# Mutating an antibody Fv against an NTF2 fold domain-containing protein

The target is an NTF2 fold domain-containing protein from an Acidobacteriota bacterium.

Target sequence: MPDPDTAIRIAEIIWTPLYGRETVAGQSPIKAELRDNVWTVTGSGPPENALFAFIFQTDGRILSVGRGPVDG

Starting Fv: VH: QVQLVESGGGVVQPGRSLRLSCAASGFTISSYFMHWIRQSPGKGLEWVAIIFFGSDLTYYADSVKGRFTISRDNSKNTLYLQMNSLRAEDTAVYYCAKDAVNLENFEFAMDVWGQGTTVTVSS VL: DIQMTQSPSTLSTSVGDRVTITCRASQSISNYLAWYQQKPGKAPKLLIYKASTLQSGVPSRFSGSGSGTEFTLTISSLQPDDFATYYCQQHDLGFTFGQGTKLEIK

Predicted starting complex, target first:
């Protein structure tokens, strides 16, 4: 199942048609953290503008994609 | 062989609902992004909706948001488009398409299309 | 929204001709462009993706070029099977098709 670099590439591919290539380029550096079999991929910048993706580790399923602060 | 077959098209009055089906064979639809695209005589090809592999994550063209719902039933290997509050401008041939994007190929391309099913919305 | 404009809308051609079809994006889309062929009564068929990469099974007489805002599809020597309508499609922001270019017999 994908390492952090693969999770980041999947996120960038998905973000691109949704938010545009220039927006995705502005998200660098992008980081991926693994928690409970879910990659949390996040872009950089103000929390209101940062992109995120949740990707299941075992098969790469896209669980969630969005923009803005991750809030309860 | 990899194949997509749409069904469920027909003639309906404005304001009515219709559900399209897209049966897939030769591949597992939950492993790929799937699209609905429509084509009308006056407007050509128009992307309608996408559903992401392995999830219920979906996105829609502005023209159909709030009226159409893309979904799939993985046990039947079938994609659906629920079309509510139909309008005359929704008249088109509707195609489902498989995207080539997967864990081993990171490039969007609608590489397999169904034959299409015709929806006509008229009084 | 990114708008895709194809030219010409219709092209009258003969077997053996070199054919060039142009697609213009309203803003830069890098190489996030695909080309499709459609014959009457049939679904579109993928020819080229990433602007210039030929899909498996597509004859080598087809080629794509361009990046940014200007893209071309070229058929080096037109065959009878190539009379069809051709569409470009971008995925840099959303999924937008051009209006199509119809190749017809001269």
């Amino acid at each position: 199942m994908p390492d952090p670099d693969t999770a980041i590439r999947i996120a960038e591919i998905i973000w691109t048609p949704l938010y545009g290539r220039e927006t995705v380029a502005g998200q660098s550096p992008i980081k991926a953290e693994l928690r409970d079999n879910v990659w949390t991929v996040t872009g950089s910048g103000p929390p209101e503008n940062a992109l995120f993706a949740f990707i299941f580790q075992t098969d790469g399923r896209i669980l969630s994609v969005g923009r803005g602060p991750v809030d309860g | 062989q990899v194949q997509l077959v749409e069904s469920g098209g027909g003639v309906v009055q404005p304001g009515r609902s219709l559900r399209l089906s897209c049966a897939a064979s030769g591949f597992t639809i939950s492993s790929y992004f799937m699209h609905w695209i429509r084509q009308s005589p006056g407007k050509g090809l128009e992307w309608v909706a996408i559903i992401f592999f392995g999830s219920d994550l979906t996105y829609y063209a502005d023209s159909v948001k709030g009226r159409f719902t893309i979904s799939r039933d993985n046990s039947k290997n079938t994609l659906y488009l629920q079309m509510n509050s139909l309008r005359a401008e929704d008249t088109a041939v509707y195609y489902c398409a498989k995207d080539a994007v997967n864990l081993e190929n990171f490039e969007f391309a609608m590489d397999v299309w169904g034959q299409g099913t015709t929806v006509t919305v008229s009084s | 929204d990114i708008q895709m404009t194809q030219s010409p809308s219709t092209l009258s051609t003969s077997v053996g001709d070199r054919v060039t079809i142009t697609c213009r994006a309203s803003q830069s889309i890098s190489n996030y462009l695909a080309w499709y062929q459609q014959k009457p009564g049939k679904a579109p068929k993928l020819l080229i993706y990433k602007a210039s990469t030929l899909q498996s099974g597509v004859p080598s007489r087809f080629s794509g070029s361009g990046s940014g805002t200007e893209f071309t599809l070229t058929i080096s020597s037109l065959q009878p099977d190539d009379f069809a309508t051709y569409y470009c499609q971008q995925h840099d922001l959303g999924f937008t098709f051009g209006q199509g270019t119809k190749l017809e017999i001269k």

All structures and binding changes here are computational predictions, not experimental observations.

## Design 1: H:Gly54Leu

H:Gly54, in CDR-H2, only grazes target Arg61 (H: and L: mark the binder's sequentially numbered heavy and light chains; unprefixed residues are the target's). For H:Gly54Leu, the predicted binding verdict is favorable, and it becomes the incumbent.

The pose shifts, and the leucine forms a backbone-to-backbone hydrogen bond with Ile62. H:Phe52 gains Pro17 and H:Phe53 gains Ile13 and Ile14, while some CDR-H3 and CDR-L1 contacts go. The benefit probably comes from seating CDR-H2 better on this hydrophobic patch.

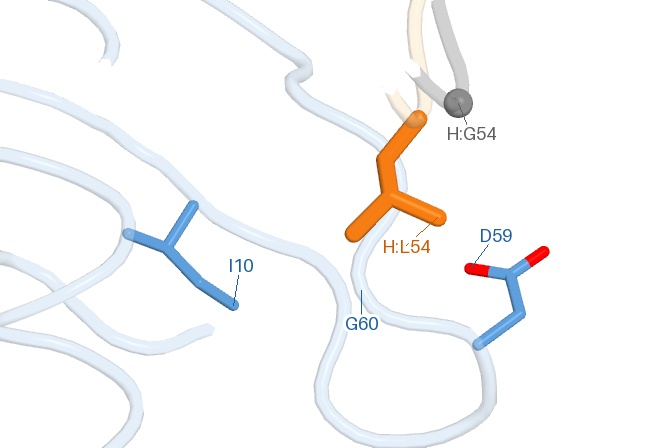
H:Gly54Leu with the old binder overlaid on the new pose: old residue gray, new orange, and target Ile10, Asp59 and Gly60 blue. The close-ups each come from a single predicted structure, whose polar contacts are dashed; the description keeps to bonds found in a majority of the models.

## Design 2: H:Glu107Asp

H:Glu107, in CDR-H3, makes marginal contact with Arg21. Where H:Glu107Asp is made, predicted affinity is essentially preserved, and the incumbent stays.

The shorter acid is just as peripheral to Arg21. With the charge unchanged, there is probably little to gain or lose.

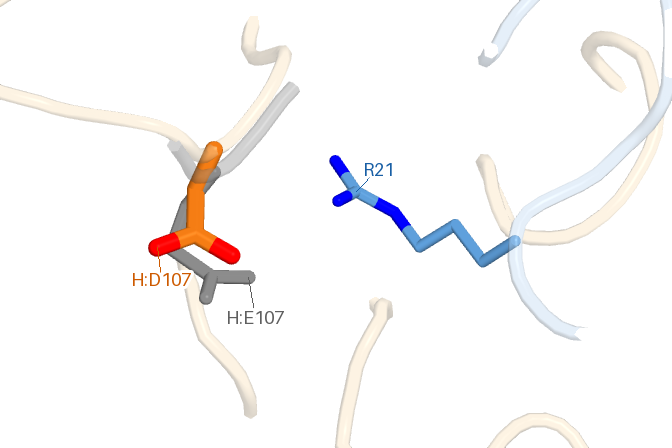
H:Glu107Asp beside target Arg21.

## Design 3: H:Phe106Pro, L:Leu93Lys

H:Phe106 lies against Glu12 and Ile13, and its backbone hydrogen-bonds to Arg21. L:Leu93, in CDR-L3, skims Tyr19 and Gly20. Substituting proline and lysine, respectively, is predicted to make the Fv bind better, and both carry forward.

Proline keeps only Ile13, and lysine settles against Gly20. H:Leu54 gains Gly60, and the L:His91 backbone now bonds to Arg21. Proline may stiffen CDR-H3, but neither mutation can be credited alone.

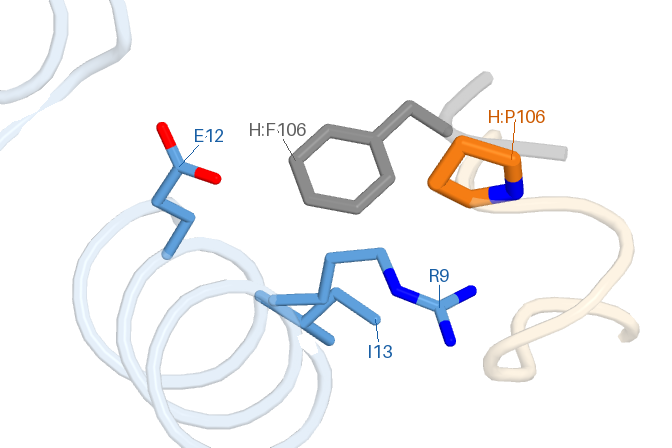
H:Phe106Pro with target Arg9, Glu12 and Ile13.

## Design 4: H:Ser55Glu, L:His91Tyr, L:Asp92Glu

H:Ser55 rests on Ile62, while L:His91 and L:Asp92 both hydrogen-bond to Arg21. This variant's predicted affinity sinks below the incumbent's, so it is dropped.

L:Tyr91 touches Arg21 without hydrogen bonding. L:Glu92 adds bonds to the target backbone but brings its negative charge close to Glu22. H:Glu55 retains Ile62, although neighboring hydrophobic contacts are lost. Any of these costs could contribute.

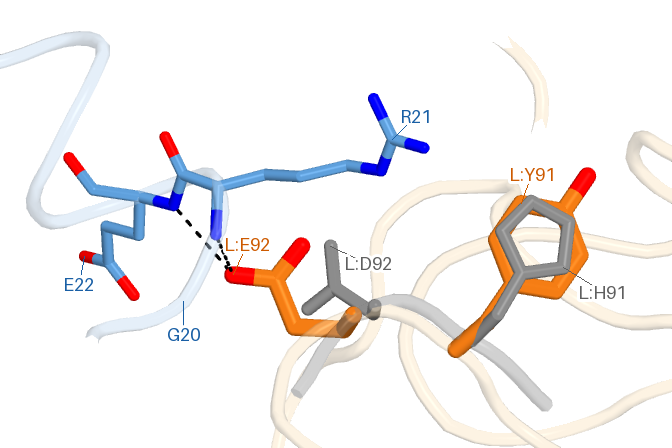
L:Asp92Glu and L:His91Tyr with target Gly20, Arg21 and Glu22.

## Design 5: H:Phe53Ile, H:Leu54Tyr, L:Tyr32Leu

H:Phe53 spans Ile13, Ile14 and Ile62, H:Leu54 meets Gly60 and bonds to Ile62, and L:Tyr32 in CDR-L1 leans on Arg21. For these mutations together, the computed binding verdict is unfavorable.

H:Ile53 scarcely reaches Ile62, and H:Tyr54 lies against Arg61 without the backbone bond. L:Leu32 still contacts Arg21, so a loosened CDR-H2 seems the likelier cause.

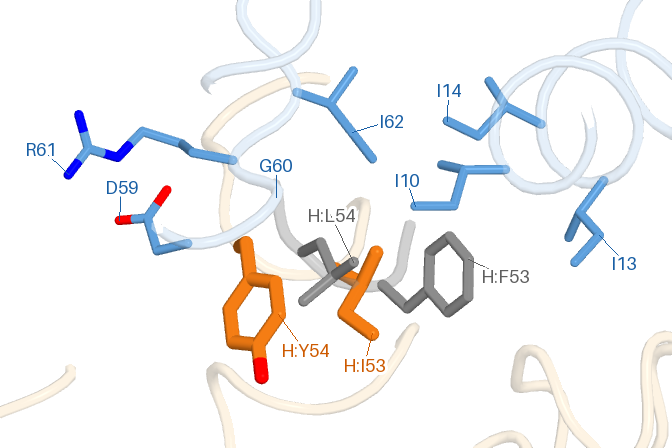
H:Leu54Tyr and H:Phe53Ile with target Ile13, Ile14, Gly60, Arg61 and Ile62.

## Design 6: H:Phe52Trp, H:Ser55Gly

H:Phe52 covers Ile14, Pro17 and Leu18, and H:Ser55 touches Ile62. Where tryptophan and glycine replace them, modelled affinity slips.

Tryptophan contacts Ile10, Ile13, Ile14 and Ile62, leaving Pro17 and Leu18, while glycine only brushes Arg61. H:Phe33 loses Ile14 and H:Phe53 loses Ile62, suggesting that the larger ring competes for surface its neighbors already cover.

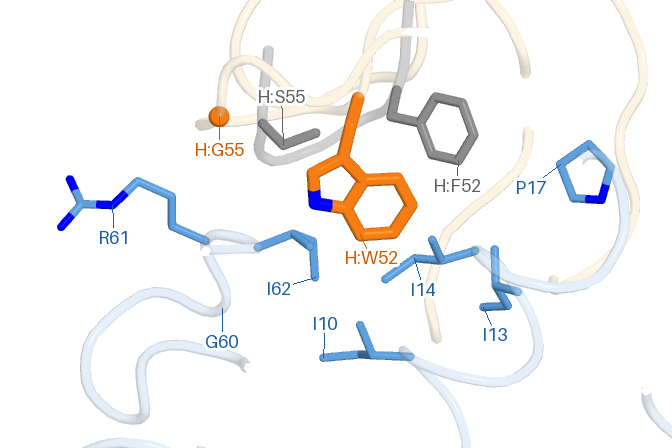
H:Phe52Trp and H:Ser55Gly with target Ile10, Ile13, Ile14, Pro17 and Ile62.

## Design 7: H:Asn102Thr, L:Asn31Asp, L:His91Asp

H:Asn102 grazes Ile13, L:Asn31 has no stable target contact, and L:His91 hydrogen-bonds to Arg21. These mutations are predicted to make the Fv bind better, giving a new incumbent.

L:Asp91 keeps the backbone bond and forms a salt bridge with Arg21, while H:Thr102 stays marginal and L:Asp31 stays off the target. Pairing a carboxylate with the positive arginine is the likeliest explanation, though it is not tested alone.

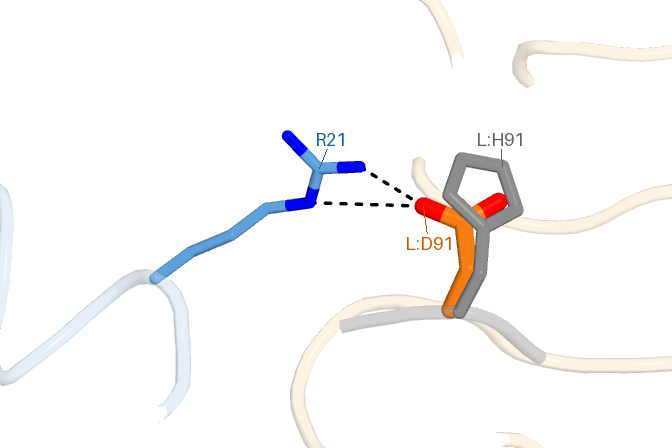
L:His91Asp beside target Arg21.

## Design 8: H:Phe53Leu

In the incumbent, H:Phe53 bridges Ile14 and Ile62. The H:Phe53Leu variant's affinity is expected to fall below the incumbent's.

Leucine loses Ile14 and hardly reaches Ile62, and H:Tyr59 loses Pro17. This single mutation suggests that hydrophobicity is not enough here: the ring's reach probably matters.

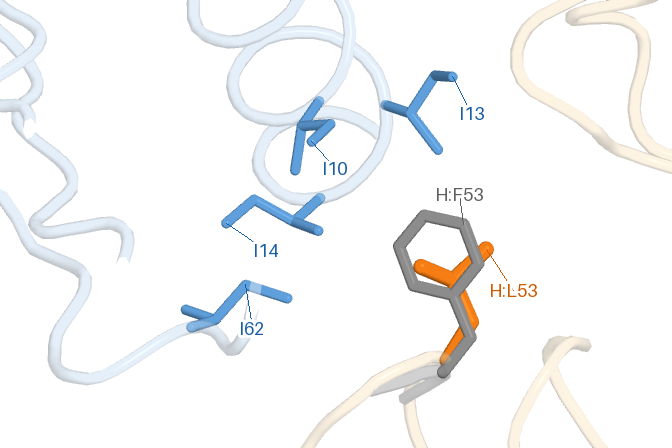
H:Phe53Leu with target Ile10, Ile13, Ile14 and Ile62.

## Design 9: H:Leu54Tyr, H:Ser55Val, L:Tyr32Glu

H:Leu54 bonds to the Ile62 backbone, H:Ser55 sits against that residue, and L:Tyr32 contacts Arg21. For this combination, the predicted binding verdict is strongly unfavorable.

H:Tyr54 again lacks the backbone bond. H:Val55 meets Arg61 and Ile62, but H:Phe53 comes off Ile14 and Ile62. L:Glu32 gains a salt bridge to Arg21, which apparently cannot offset the disruption of CDR-H2.

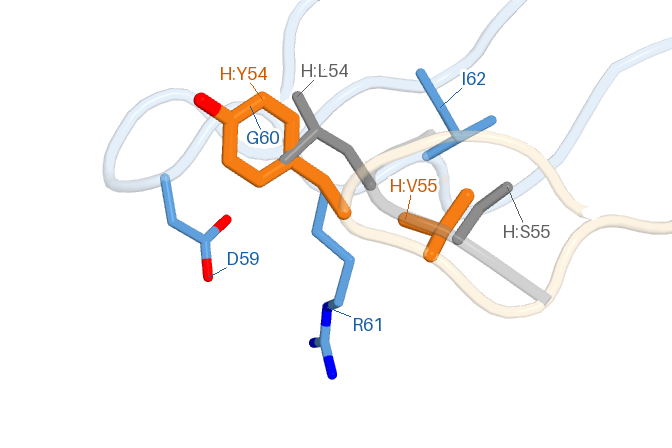
H:Leu54Tyr and H:Ser55Val with target Asp59, Gly60, Arg61 and Ile62.

## Design 10: H:Phe52Leu, H:Leu57Ile, L:Lys93Arg

H:Phe52 contacts Ile14, Pro17 and Leu18, H:Leu57 covers Ile62 and Val65, and L:Lys93 touches Gly20. Where these mutations are made, predicted affinity climbs, and all three join the incumbent.

H:Leu52 keeps Ile14 and Leu18, while H:Phe33 and H:Ile50 pick up Pro17. H:Ile57 has the same partners as before, and L:Arg93 only skims Gly20. The smaller H:Leu52 may let its neighbors close in, although its effect is not isolated.

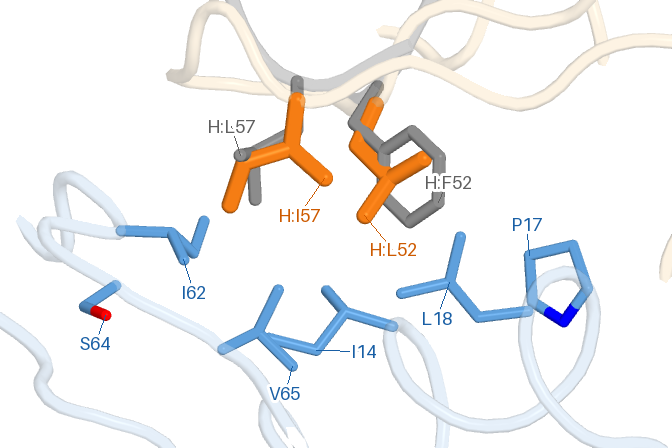
H:Phe52Leu and H:Leu57Ile with target Ile14, Pro17, Leu18, Ile62 and Val65.

## Design 11: H:Leu54Arg, L:Tyr32Trp

H:Leu54 touches Gly60 and bonds to Ile62, while L:Tyr32 lies along Arg21. With arginine and tryptophan in their places, the Fv is predicted to bind about the same, so the incumbent stands.

H:Arg54 loses Gly60 but keeps the backbone bond, and L:Trp32 still contacts Arg21. H:Phe53 trades Ile62 for Ile10. The backbone geometry at H:54 may matter more than leucine's own contact.

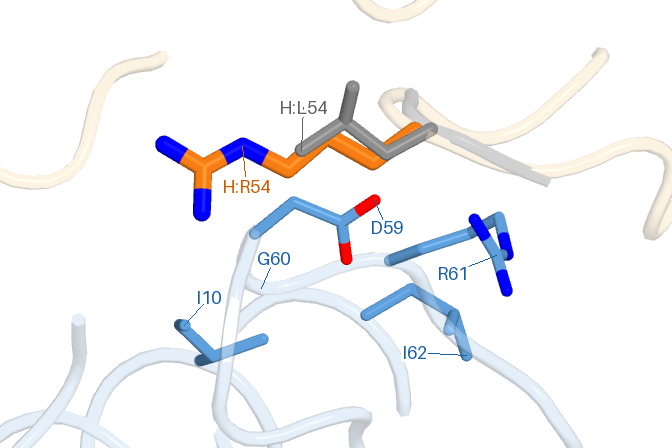
H:Leu54Arg with target Ile10, Asp59, Gly60, Arg61 and Ile62.

## Design 12: H:Ile50Thr, H:Phe53Leu, L:Arg93His

H:Ile50 rests on Pro17, H:Phe53 spans Ile13, Ile14 and Ile62, and L:Arg93 brushes Gly20. This variant's computed affinity sinks below the incumbent's.

H:Thr50 leaves the target and H:Leu53 only grazes Ile62, although L:His93 engages Tyr19 and Gly20. H:Phe53Leu is unfavorable alone, so it probably contributes, and thinner coverage of Pro17 may add to the cost.

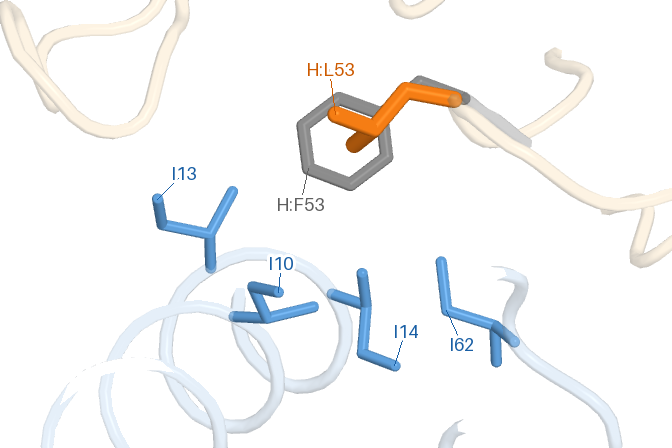
H:Phe53Leu near target Ile10, Ile13, Ile14 and Ile62.

## Design 13: H:Thr102Glu, H:Phe108Gly, L:Phe95Leu

H:Thr102 skims Ile13, H:Phe108 covers Thr16 and Pro17, and L:Phe95 also meets Pro17. For these CDR3 mutations, the modelled binding verdict is unfavorable.

Neither H:Gly108 nor L:Leu95 holds a stable contact, and H:Glu102 remains peripheral. Removing the rings around Pro17 probably outweighs a new salt bridge between L:Arg93 and Glu22.

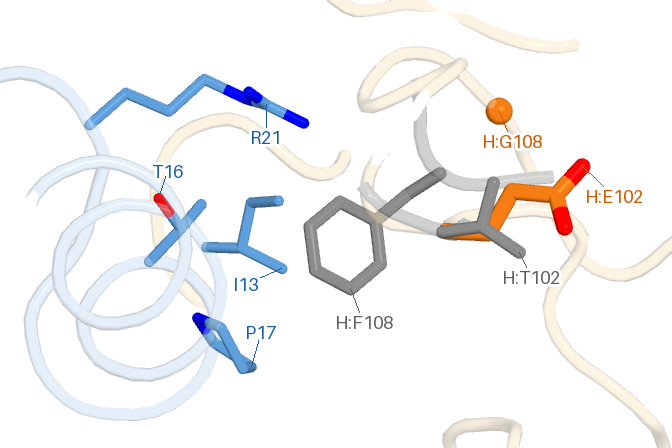
H:Phe108Gly and H:Thr102Glu with target Ile13, Thr16, Pro17 and Arg21.

## Design 14: H:Ser55Val, L:Tyr32Asn

H:Ser55 touches Ile62, and L:Tyr32 touches Arg21. Where valine and asparagine replace them, predicted affinity drops sharply.

Both keep their partners, and L:Asn32 even adds a hydrogen bond to Arg21. However, H:Phe53 loses Ile14 and Ile62, and H:Leu54 loses its backbone bond. Beta-branched valine may distort the loop, but both designs containing it also remove the L:Tyr32 ring, so the causes cannot be separated.

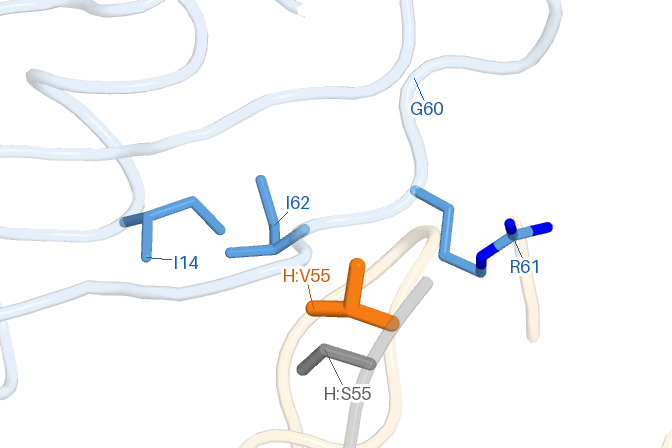
H:Ser55Val with target Ile14, Gly60, Arg61 and Ile62.

## Design 15: H:Phe33Ile, H:Leu52Phe, H:Ile57Phe

H:Phe33, in CDR-H1, covers Ile13, Ile14 and Pro17. H:Leu52 meets Ile14 and Leu18, and H:Ile57 meets Ile62 and Val65. The mutations are predicted to make the Fv bind worse.

H:Ile33 only brushes Ile13. Both new rings contact Ile14 and Leu18, with H:Phe52 regaining Pro17 and H:Phe57 leaving Ile62. H:Ile50 loses Pro17 and H:Phe53 loses Ile14 and Ile62, so the added bulk seems to displace useful neighbors.

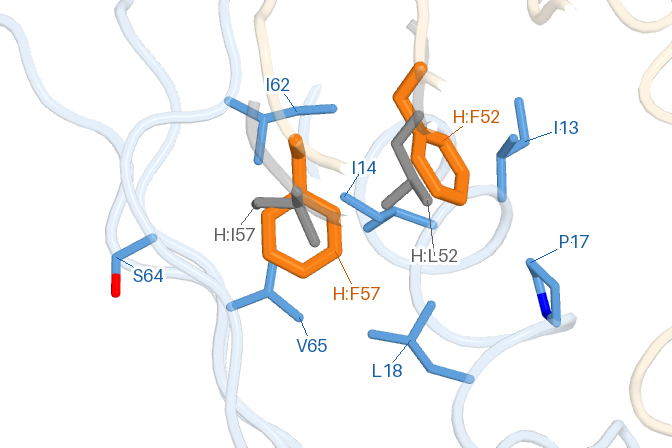
H:Ile57Phe and H:Leu52Phe with target Ile14, Pro17, Leu18, Ile62 and Val65.

## Design 16: H:Ile57Ala

H:Ile57 lies against Ile62 in a target loop and Val65 on the adjoining strand. The H:Ile57Ala variant's predicted affinity sinks far below the incumbent's.

Alanine loses Ile62 and scarcely reaches Val65, and L:Asp92 sits less closely against Arg21. This single mutation shows that H:57 matters, probably because its side chain buries those hydrophobic residues.

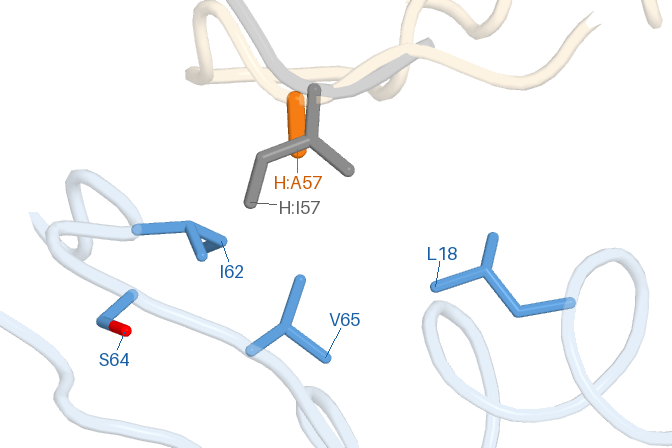
H:Ile57Ala with target Leu18, Ile62, Ser64 and Val65.

## Design 17: H:Phe33Asn, H:Leu52Tyr, L:Tyr32Leu

H:Phe33 and H:Leu52 together cover Ile13, Ile14, Pro17 and Leu18, while L:Tyr32 contacts Arg21. For this set, the predicted binding verdict is strongly unfavorable.

The Fv cannot be placed reliably on the target, so no contacts explain the result. Polar groups facing a hydrophobic patch are a plausible cause.

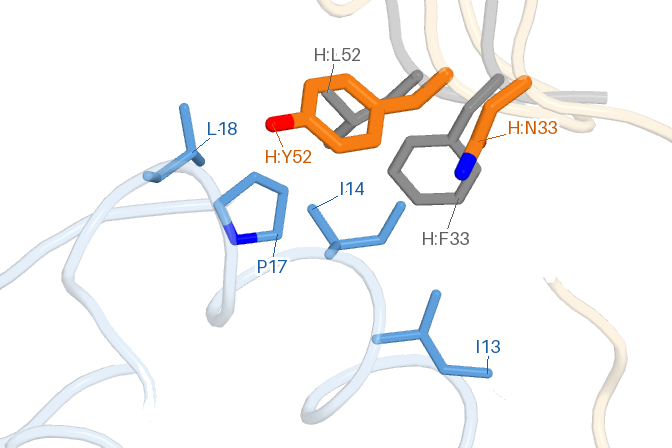
H:Leu52Tyr and H:Phe33Asn with target Ile13, Ile14, Pro17 and Leu18.

## Design 18: H:Phe33Ala, H:Leu54Gly, L:Tyr32Trp

H:Phe33 sits on Ile13, Ile14 and Pro17, H:Leu54 engages Gly60 and Ile62, and L:Tyr32 meets Arg21. Where these mutations are made, computed affinity falls steeply.

H:Ala33 leaves the target, H:Gly54 lacks the backbone bond, and nearby CDR-H2 contacts go. L:Trp32 keeps Arg21 and appears tolerated in design 11, which points to the heavy-chain mutations.

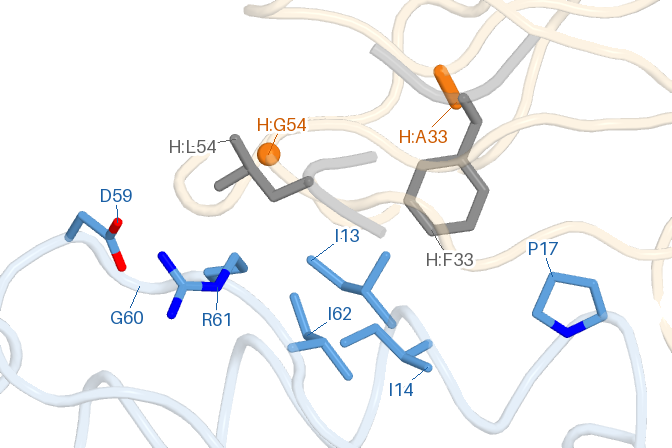
H:Leu54Gly and H:Phe33Ala with target Ile13, Ile14, Pro17, Gly60 and Ile62.

## The final incumbent

Design 10 is the overall best and is predicted to bind far better than the start. It carries H:Phe52Leu, H:Gly54Leu, H:Leu57Ile, H:Asn102Thr, H:Phe106Pro, L:Asn31Asp, L:His91Asp and L:Leu93Arg.

Final Fv: VH: QVQLVESGGGVVQPGRSLRLSCAASGFTISSYFMHWIRQSPGKGLEWVAIILFLSDITYYADSVKGRFTISRDNSKNTLYLQMNSLRAEDTAVYYCAKDAVTLENPEFAMDVWGQGTTVTVSS VL: DIQMTQSPSTLSTSVGDRVTITCRASQSISDYLAWYQQKPGKAPKLLIYKASTLQSGVPSRFSGSGSGTEFTLTISSLQPDDFATYYCQQDDRGFTFGQGTKLEIK

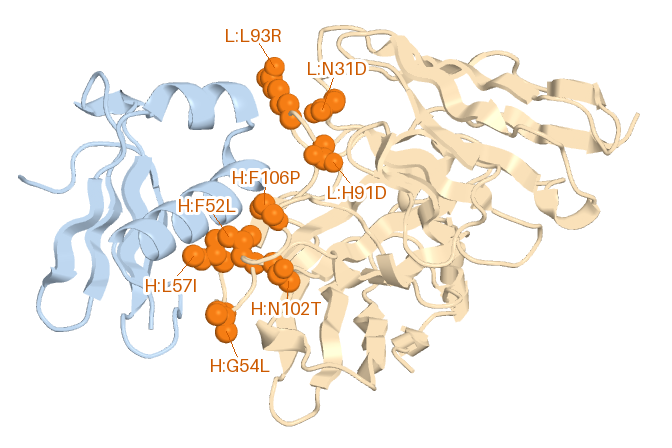
The final complex, with the target pale blue, the binder pale orange and side chains that differ from the start as orange spheres.

## What this target wants

The predictions favor close hydrophobic coverage of the target's helical Ile13, Ile14, Pro17 and Leu18, together with Ile62 and Val65. Single mutations give the clearest evidence: phenylalanine over leucine at H:53, isoleucine over alanine at H:57, and leucine over glycine at H:54. Arginine also seems tolerated at H:54, where it keeps the backbone bond to Ile62.

Combined mutations suggest keeping the rings of H:Phe33, H:Phe108 and L:Phe95 around Pro17, with aliphatic H:Ile50 and H:Leu52 and a small serine at H:55. Around target Arg21, the favored arrangement is a salt bridge from L:Asp91, a backbone bond from L:Asp92 and an aromatic side chain at L:32.

The predictions argue against shrinking the H:33, H:53 and H:57 anchors. More tentatively, they disfavor bulky rings at H:52 or H:57, tyrosine at H:54, valine at H:55, and an acid reaching toward Glu22. A new polar contact does not rescue any design here that gives up those hydrophobic anchors.